Scientist: A histidine sits among nonpolar side chains on a helical face of our target, a DUF5615 domain-containing protein from Sulfolobaceae. The binder is a nanobody that meets this face with its CDR3 loop.

Target: MIPIIFDLSLKGFYKWCKKRLEYLGFEPMVTPYRYDYQIMIYAELINGIVVTTDKDFLKFKRAVVLKNDKYEKMYVRMLKEIHRILEA

Starting design: QVQLQESGGGLVQAGGSLRLSCAASGHTSSINVMGWFRQAPGKEREFVGAINLRDGSTSYADSVKDRFTISRDNAKNTVYLEMNNLKPEDTAVYYCAAYNLPFWGPGEEILYEYWGQGTQVTVSS

The two are predicted to dock like this:
Amino acid sequence: MIPIIFDLSLKGFYKWCKKRLEYLGFEPMVTPYRYDYQIMIYAELINGIVVTTDKDFLKFKRAVVLKNDKYEKMYVRMLKEIHRILEA
Amino acid sequence: QVQLQESGGGLVQAGGSLRLSCAASGHTSSINVMGWFRQAPGKEREFVGAINLRDGSTSYADSVKDRFTISRDNAKNTVYLEMNNLKPEDTAVYYCAAYNLPFWGPGEEILYEYWGQGTQVTVSS
């Protein structure tokens, strides 16, 4: 199962999509870390994908950067980006 | 970029059969899942069944299991919904839908990006 690591600011979106992601075979979690470098080091250790709204993460290959929107739109965009990352 | 067109709807007596078709056109090579939803008057749209175009596996709603069968053309641009032993409760507008994400979530309506305009099925008692 691939870990999907949500930024602390996305706790609400995480709760909304947790069971949906599990149904698709992912392992959603909220990061235990507050700083960007810690989040990405942790993600690399567990082969996870980071989901955040922080544009500073655009420089990382295994990060999905979302704009705030309705949760349904964010979810479909997140899945498209996860797919793109996994095909690379 | 993908267009879906349903056909084959109509009026049928209870206990009868109908076969619906959904033809896909446009950029169809990216489609991974095609499915059927239905909406009766005054009710929410509900999942009927779907086929995974990569491996041919199918999933059906419990209410239609054993009565409805989804199949596809060898060309993979058309899917069929064979409806047998129809009941008045099956009366609805039937929609063909499709999505391109490679995840198997056939009952998750929010995954379906492309939709047909619907075809009416009416089952008289």

Colleague: Every structure here, and every verdict on binding, is computed rather than measured. Numbering is sequential along each chain, not an antibody scheme. Residues we discuss from 100 upward belong to the binder's CDR3, and lower numbers to the target.

Scientist: The first step changes P to H at position 102 and F to A at position 103. Both original residues touch that histidine, H83, and F103 also meets L24, F26 and L79. Is predicted binding better?

Colleague: No, worse, with no reliable pose. Losing the phenyl ring may empty a nonpolar patch, but the substitutions aren't separated. The start remains our working design.

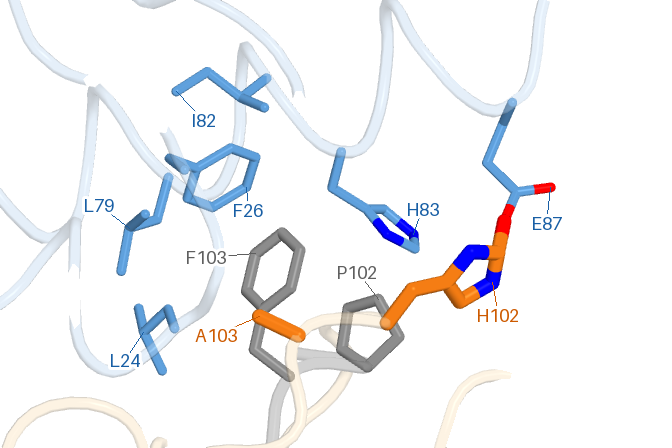
P to H at position 102 and F to A at position 103, with old side chains gray, new ones orange, and target residues including F26, L79 and H83 blue. Here and below, any dashes link polar atoms that lie close in one sampled model; the discussion ignores those that don't recur across predictions.

Scientist: Next come I to S at position 110 and E to D at position 113. I110 rests against Y75, and E113 forms a salt bridge with K80. Is this a predicted improvement?

Colleague: No, a setback, and its placement is uncertain. Serine offers less nonpolar surface and aspartate less reach, so either could be responsible.

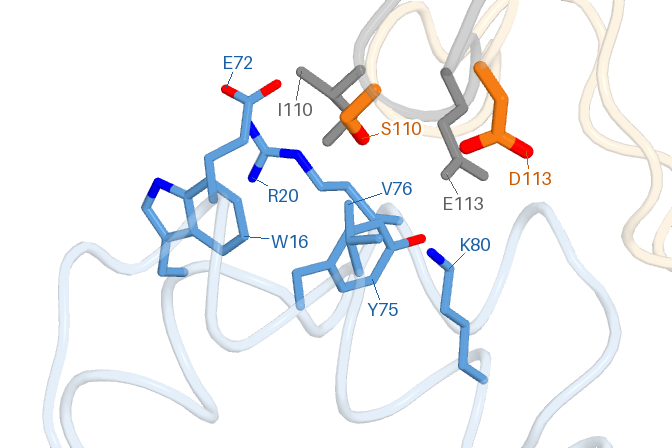
I to S at position 110 and E to D at position 113, with target Y75 and K80.

Scientist: Would I to W at position 110 alone, at that Y75 contact, bind less well than the working design?

Colleague: Yes, less well in the prediction, with no dependable pose. Tryptophan may be too bulky here.

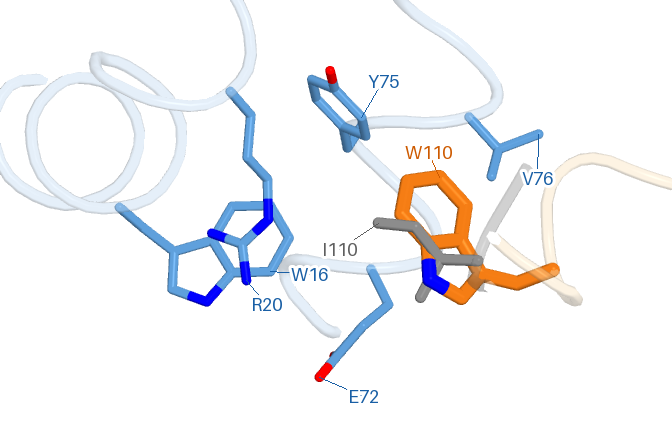
I to W at position 110, with target E72, Y75 and V76.

Scientist: Does R suit the patch of L24, F26, L79 and H83, so that F to R at position 103 binds better?

Colleague: No, computed binding is worse, and no clear arrangement emerges. Burying a charge among mostly nonpolar residues is probably costly.

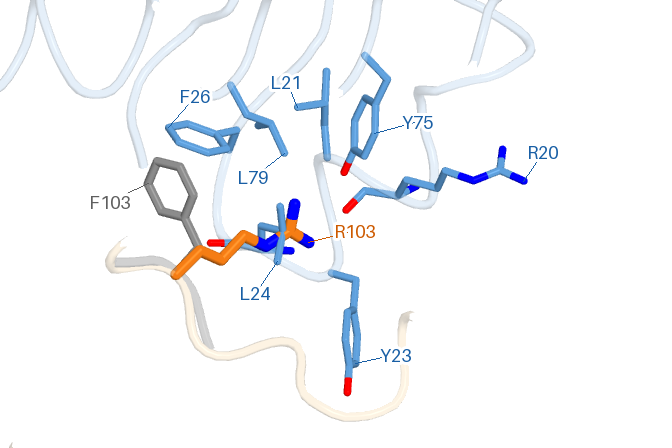
F to R at position 103, overlaid on the earlier design's pose, with target L24, F26 and L79.

Scientist: Is F to K at position 103, in the same patch, a predicted improvement?

Colleague: No, a step backward, again without a trustworthy pose. Lysine likely has the same drawback as arginine.

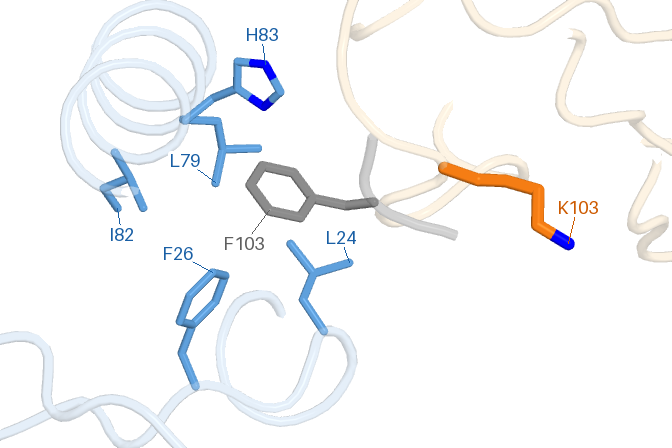
F to K at position 103, with target L24, F26, L79 and H83.

Scientist: Take E to R at position 109 and I to G at position 110. E109 has no consistent partner, while I110 touches Y75. Would this bind less well?

Colleague: Yes, it is expected to, and its docking is unresolved. Glycine removes the packing side chain, though the charge reversal could also matter.

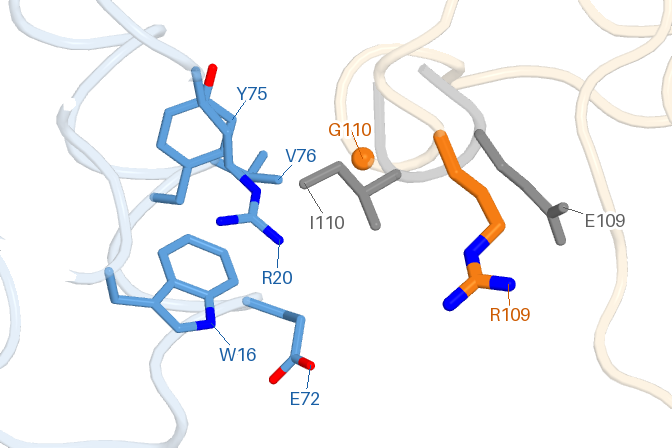
E to R at position 109 and I to G at position 110, with target R20, E72 and Y75.

Scientist: Now N to T at position 100, which lacks a stable contact, and I to L at position 110, against Y75. Is binding better?

Colleague: Yes, predicted binding improves, and both substitutions enter the working design. L110 touches E72 as well as Y75, while L101 gains contact with H83 and E108 with Y75. Leucine's branching may fit better. T100 has no steady partner, but could influence loop shape.

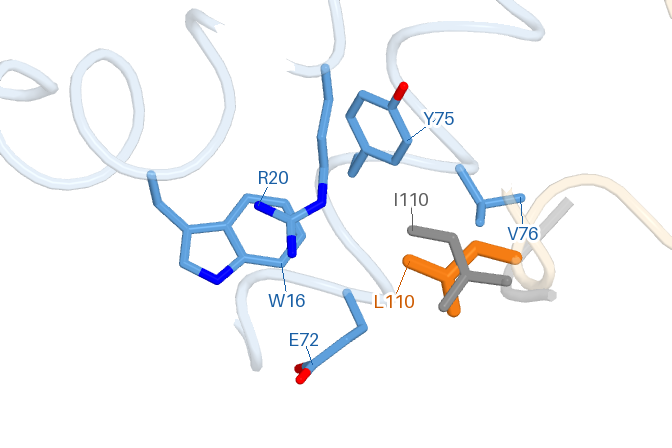
I to L at position 110, with target E72, Y75 and V76.

Scientist: Consider L to W at position 101 and W to L at position 104. L101 lies against H83, and W104 only grazes Y23 and L24. Is an improvement predicted?

Colleague: No, a large setback, with no convincing pose. Crowding at 101 or lost loop support at 104 could explain it.

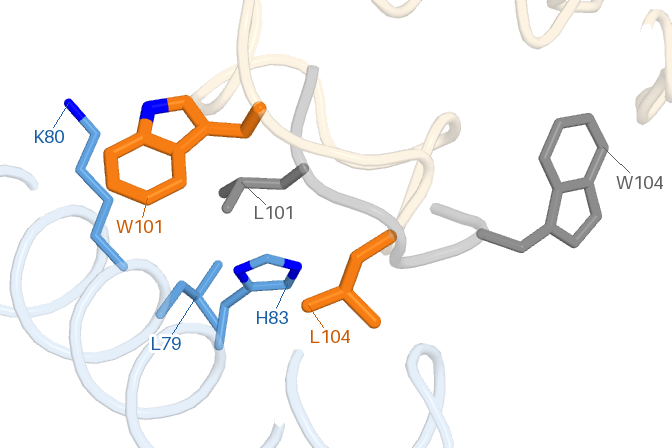
L to W at position 101 and W to L at position 104, with target L79, K80 and H83.

Scientist: Would P to M at position 102, where proline touches H83, bind less well?

Colleague: No, it is predicted to bind far better, and we keep it. M102 hydrogen-bonds to H83 through its backbone and lies along H83, L86 and E87. F103 also gains I82, and L111 gains L79. Replacing proline frees a backbone NH and loosens the loop, which may help alongside methionine's reach.

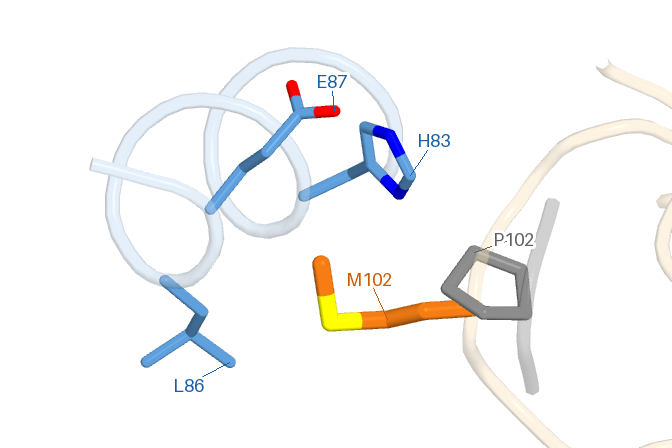
P to M at position 102, with target H83, L86 and E87.

Scientist: With methionine spanning H83, L86 and E87, does M to W at position 102 bind better?

Colleague: No, far worse by computation. Tryptophan hydrogen-bonds to H83 and touches H83 and L86, but the backbone bond and E87 contact are gone. A rigid ring probably follows this surface less easily.

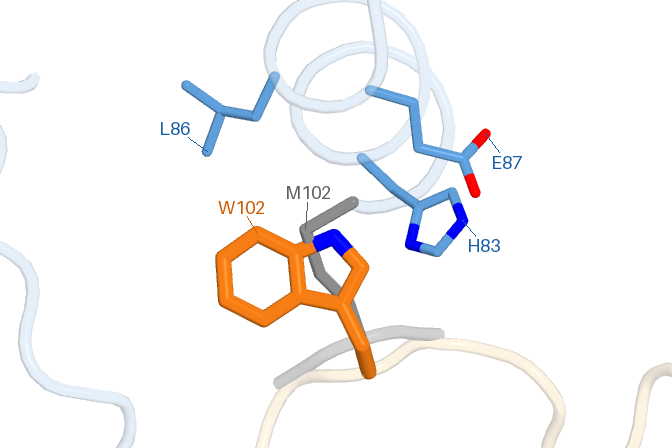
M to W at position 102, with target H83, L86 and E87.

Scientist: F103 now contacts L24, F26, L79, I82 and H83. Is F to M at position 103 a predicted improvement?

Colleague: No, a long step backward. Methionine keeps F26, L79 and H83 but misses L24 and I82, and M102 loses L86 and E87. Being nonpolar seems insufficient: the ring may both fill the patch and position its neighbor.

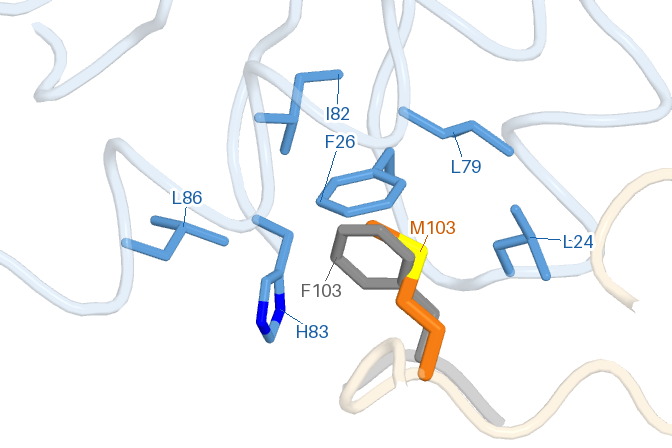
F to M at position 103, with target L24, F26, L79, I82 and H83.

Scientist: Would L to Y at position 110, where leucine meets E72 and Y75, bind less well?

Colleague: Yes, far less well in the model, with no secure placement. Together with tryptophan, this suggests that large rings fit poorly here.

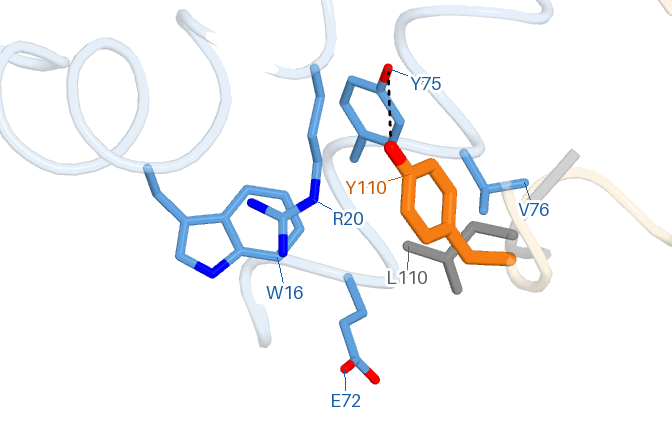
L to Y at position 110, with target E72, Y75 and V76.

Scientist: G105 just brushes Y23 and L24. Is binding better with G to A at position 105?

Colleague: No, it is predicted to be worse. Alanine touches Y23, but G107 loses its backbone hydrogen bond to Y23, L110 loses Y75, and L111 loses L24. The added methyl may shift the loop, trading several contacts for a local gain.

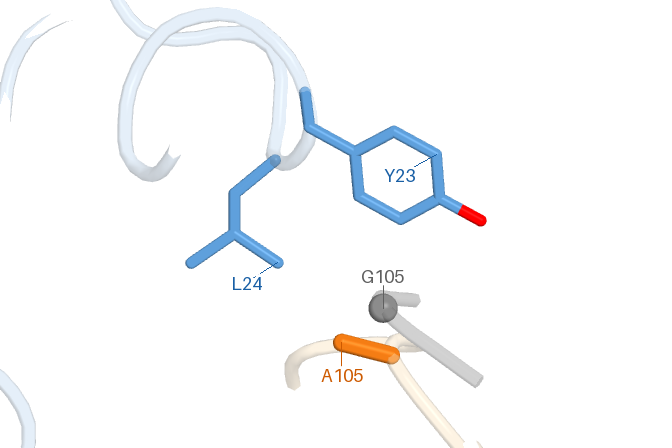
G to A at position 105, with target Y23 and L24.

Scientist: Next are L to F at position 101 and M to S at position 102. L101 touches L79, K80 and H83, while M102 covers H83, L86 and E87. Is this a predicted improvement?

Colleague: No, a setback. F101 keeps leucine's partners, but S102 retains only the backbone bond to H83. Lost methionine packing is a plausible cause, though this pair cannot establish it.

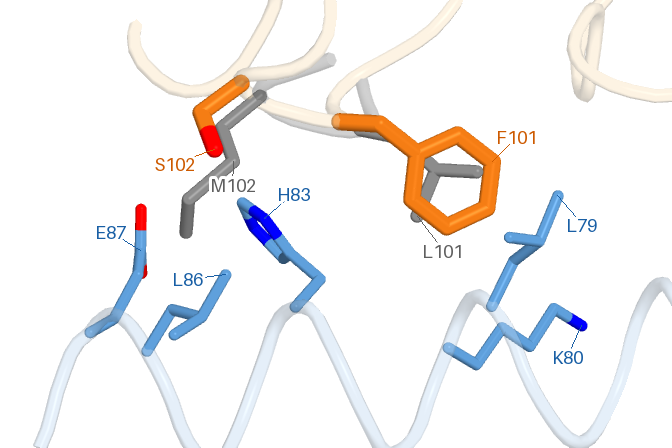
L to F at position 101 and M to S at position 102, with target L79, K80, H83 and L86.

Scientist: Would M to S at position 102 alone, at those same contacts, bind less well than the working design?

Colleague: Yes, serine alone lowers predicted binding. It keeps the backbone bond and adds another hydrogen bond to H83, while L110 gains V76. These apparently cannot replace methionine's packing.

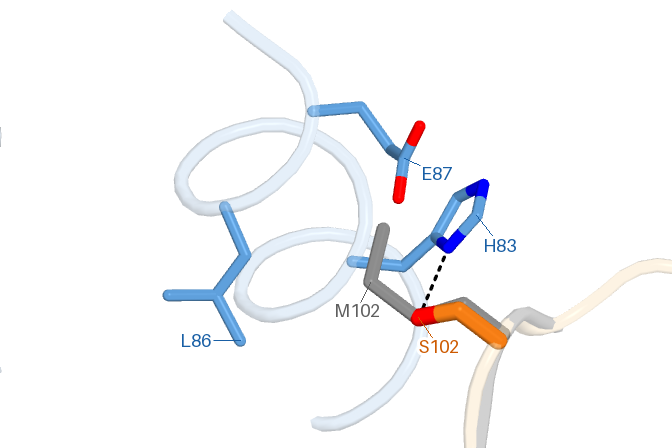
M to S at position 102, with target H83, L86 and E87.

Scientist: Take M to K at position 102, beside H83, L86 and E87, with L to I at position 111, where leucine touches L24 and L79. Is binding better?

Colleague: No, the prediction is far worse, and the pose is uncertain. Charge near L86 or altered branching at 111 might be responsible.

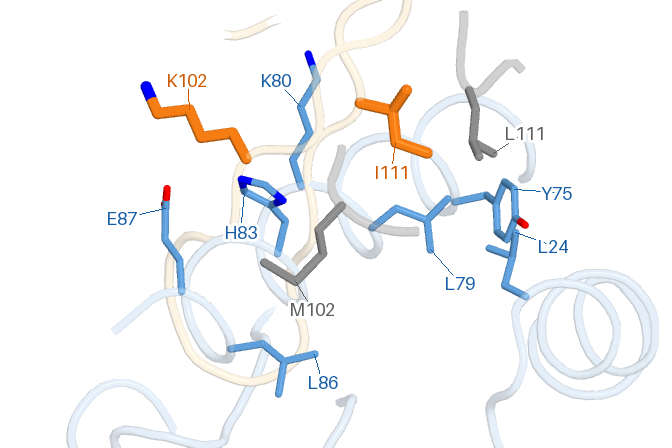
M to K at position 102 and L to I at position 111, overlaid on the earlier design's pose, with target L24, L79, H83 and L86.

Scientist: Now G to M at position 107 and E to Q at position 108. G107's backbone hydrogen-bonds to Y23. E108 forms a salt bridge with R20 and touches Y23 and Y75. Is an improvement predicted?

Colleague: Yes, an improvement, and both join the working design. Q108 hydrogen-bonds to Y75 and the backbone of R20, and rests against L24. M107 has no lasting contact. L110 trades Y75 for V76, and L111 loses L24. Glutamine can donate hydrogen bonds where glutamate cannot, which may help, but neither substitution is tested alone.

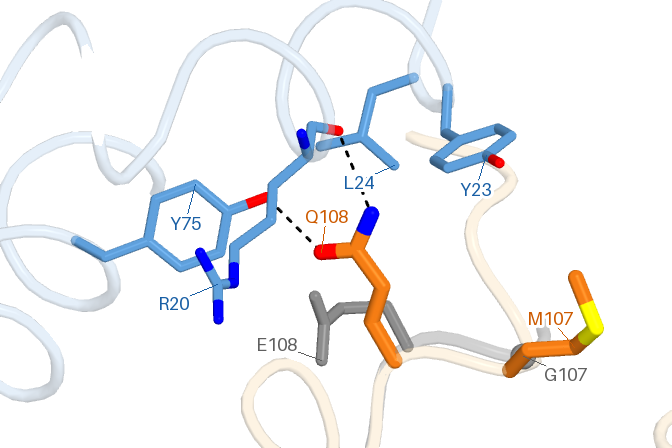
G to M at position 107 and E to Q at position 108, with target R20, Y23, L24 and Y75.

Scientist: Would F to S at position 103, amid L24, F26, L79, I82 and H83, bind less well?

Colleague: Yes, modelled binding is far weaker, without a reliable pose. Serine is probably too small and polar for the patch.

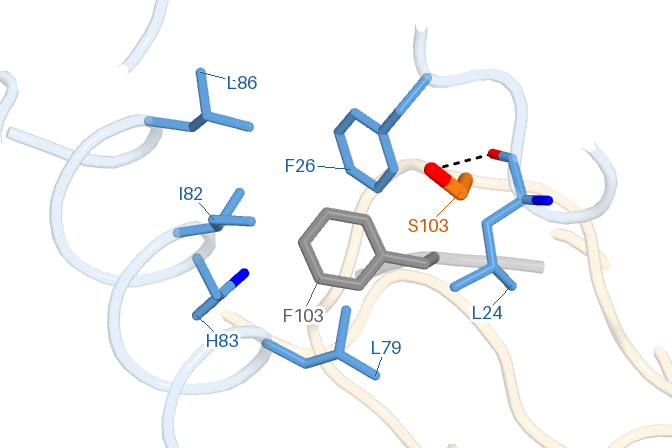
F to S at position 103, with target L24, F26, L79 and I82.

Scientist: T100 makes only glancing contact with H83, and F103 occupies that same patch. Is binding better with T to P at position 100 and F to L at position 103?

Colleague: No, it is computed to be far worse, with no settled placement. Proline may distort the loop, or leucine may underfill the ring's space.

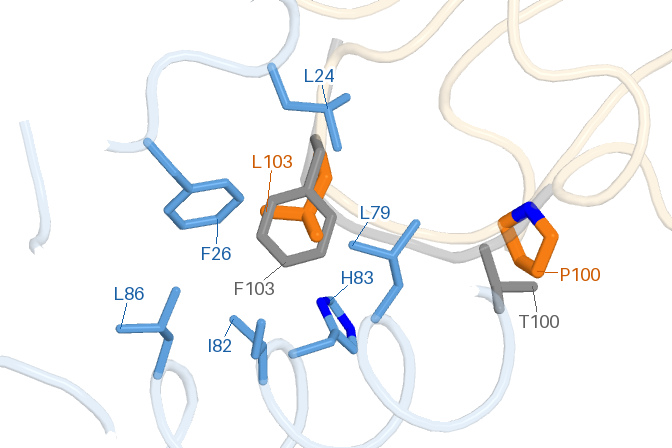
T to P at position 100 and F to L at position 103, with target F26, L79, I82 and H83.

Scientist: Which design comes out best overall?

Colleague: The one carrying T100, M102, M107, Q108 and L110. It is predicted to bind far better than the start, with a confidently modelled interface.

Final design: QVQLQESGGGLVQAGGSLRLSCAASGHTSSINVMGWFRQAPGKEREFVGAINLRDGSTSYADSVKDRFTISRDNAKNTVYLEMNNLKPEDTAVYYCAAYTLMFWGPMQELLYEYWGQGTQVTVSS

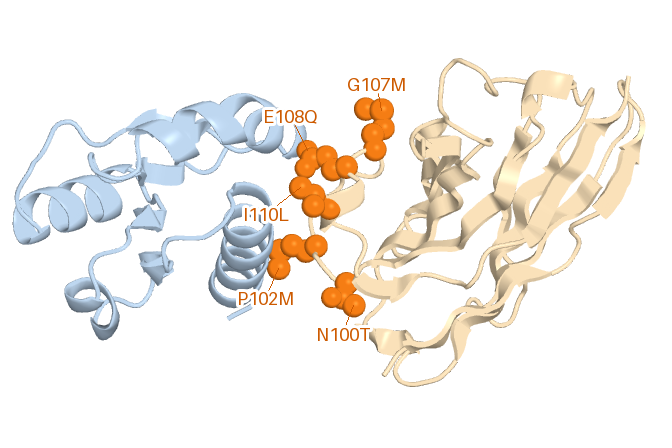
The final complex, with the target pale blue, the binder pale orange and side chains that differ from the start as orange spheres.

Scientist: What does this target want from a binder?

Colleague: The predictions favor phenylalanine at 103, against L24, F26, L79, I82 and H83. At 102 they favor a flexible, uncharged methionine reaching L86 and E87, with its backbone bonded to H83. Leucines supply the surrounding packing: 101 against L79, K80 and H83, 110 against E72 and V76, and 111 against L79. Glutamine at 108 offers hydrogen bonds to Y75 and the R20 backbone, although the gains with Q108 and L110 each come with a second substitution.

They disfavor replacing the ring at 103, even with methionine, as well as serine or tryptophan at 102, large aromatics at 110, and even alanine in place of glycine at 105.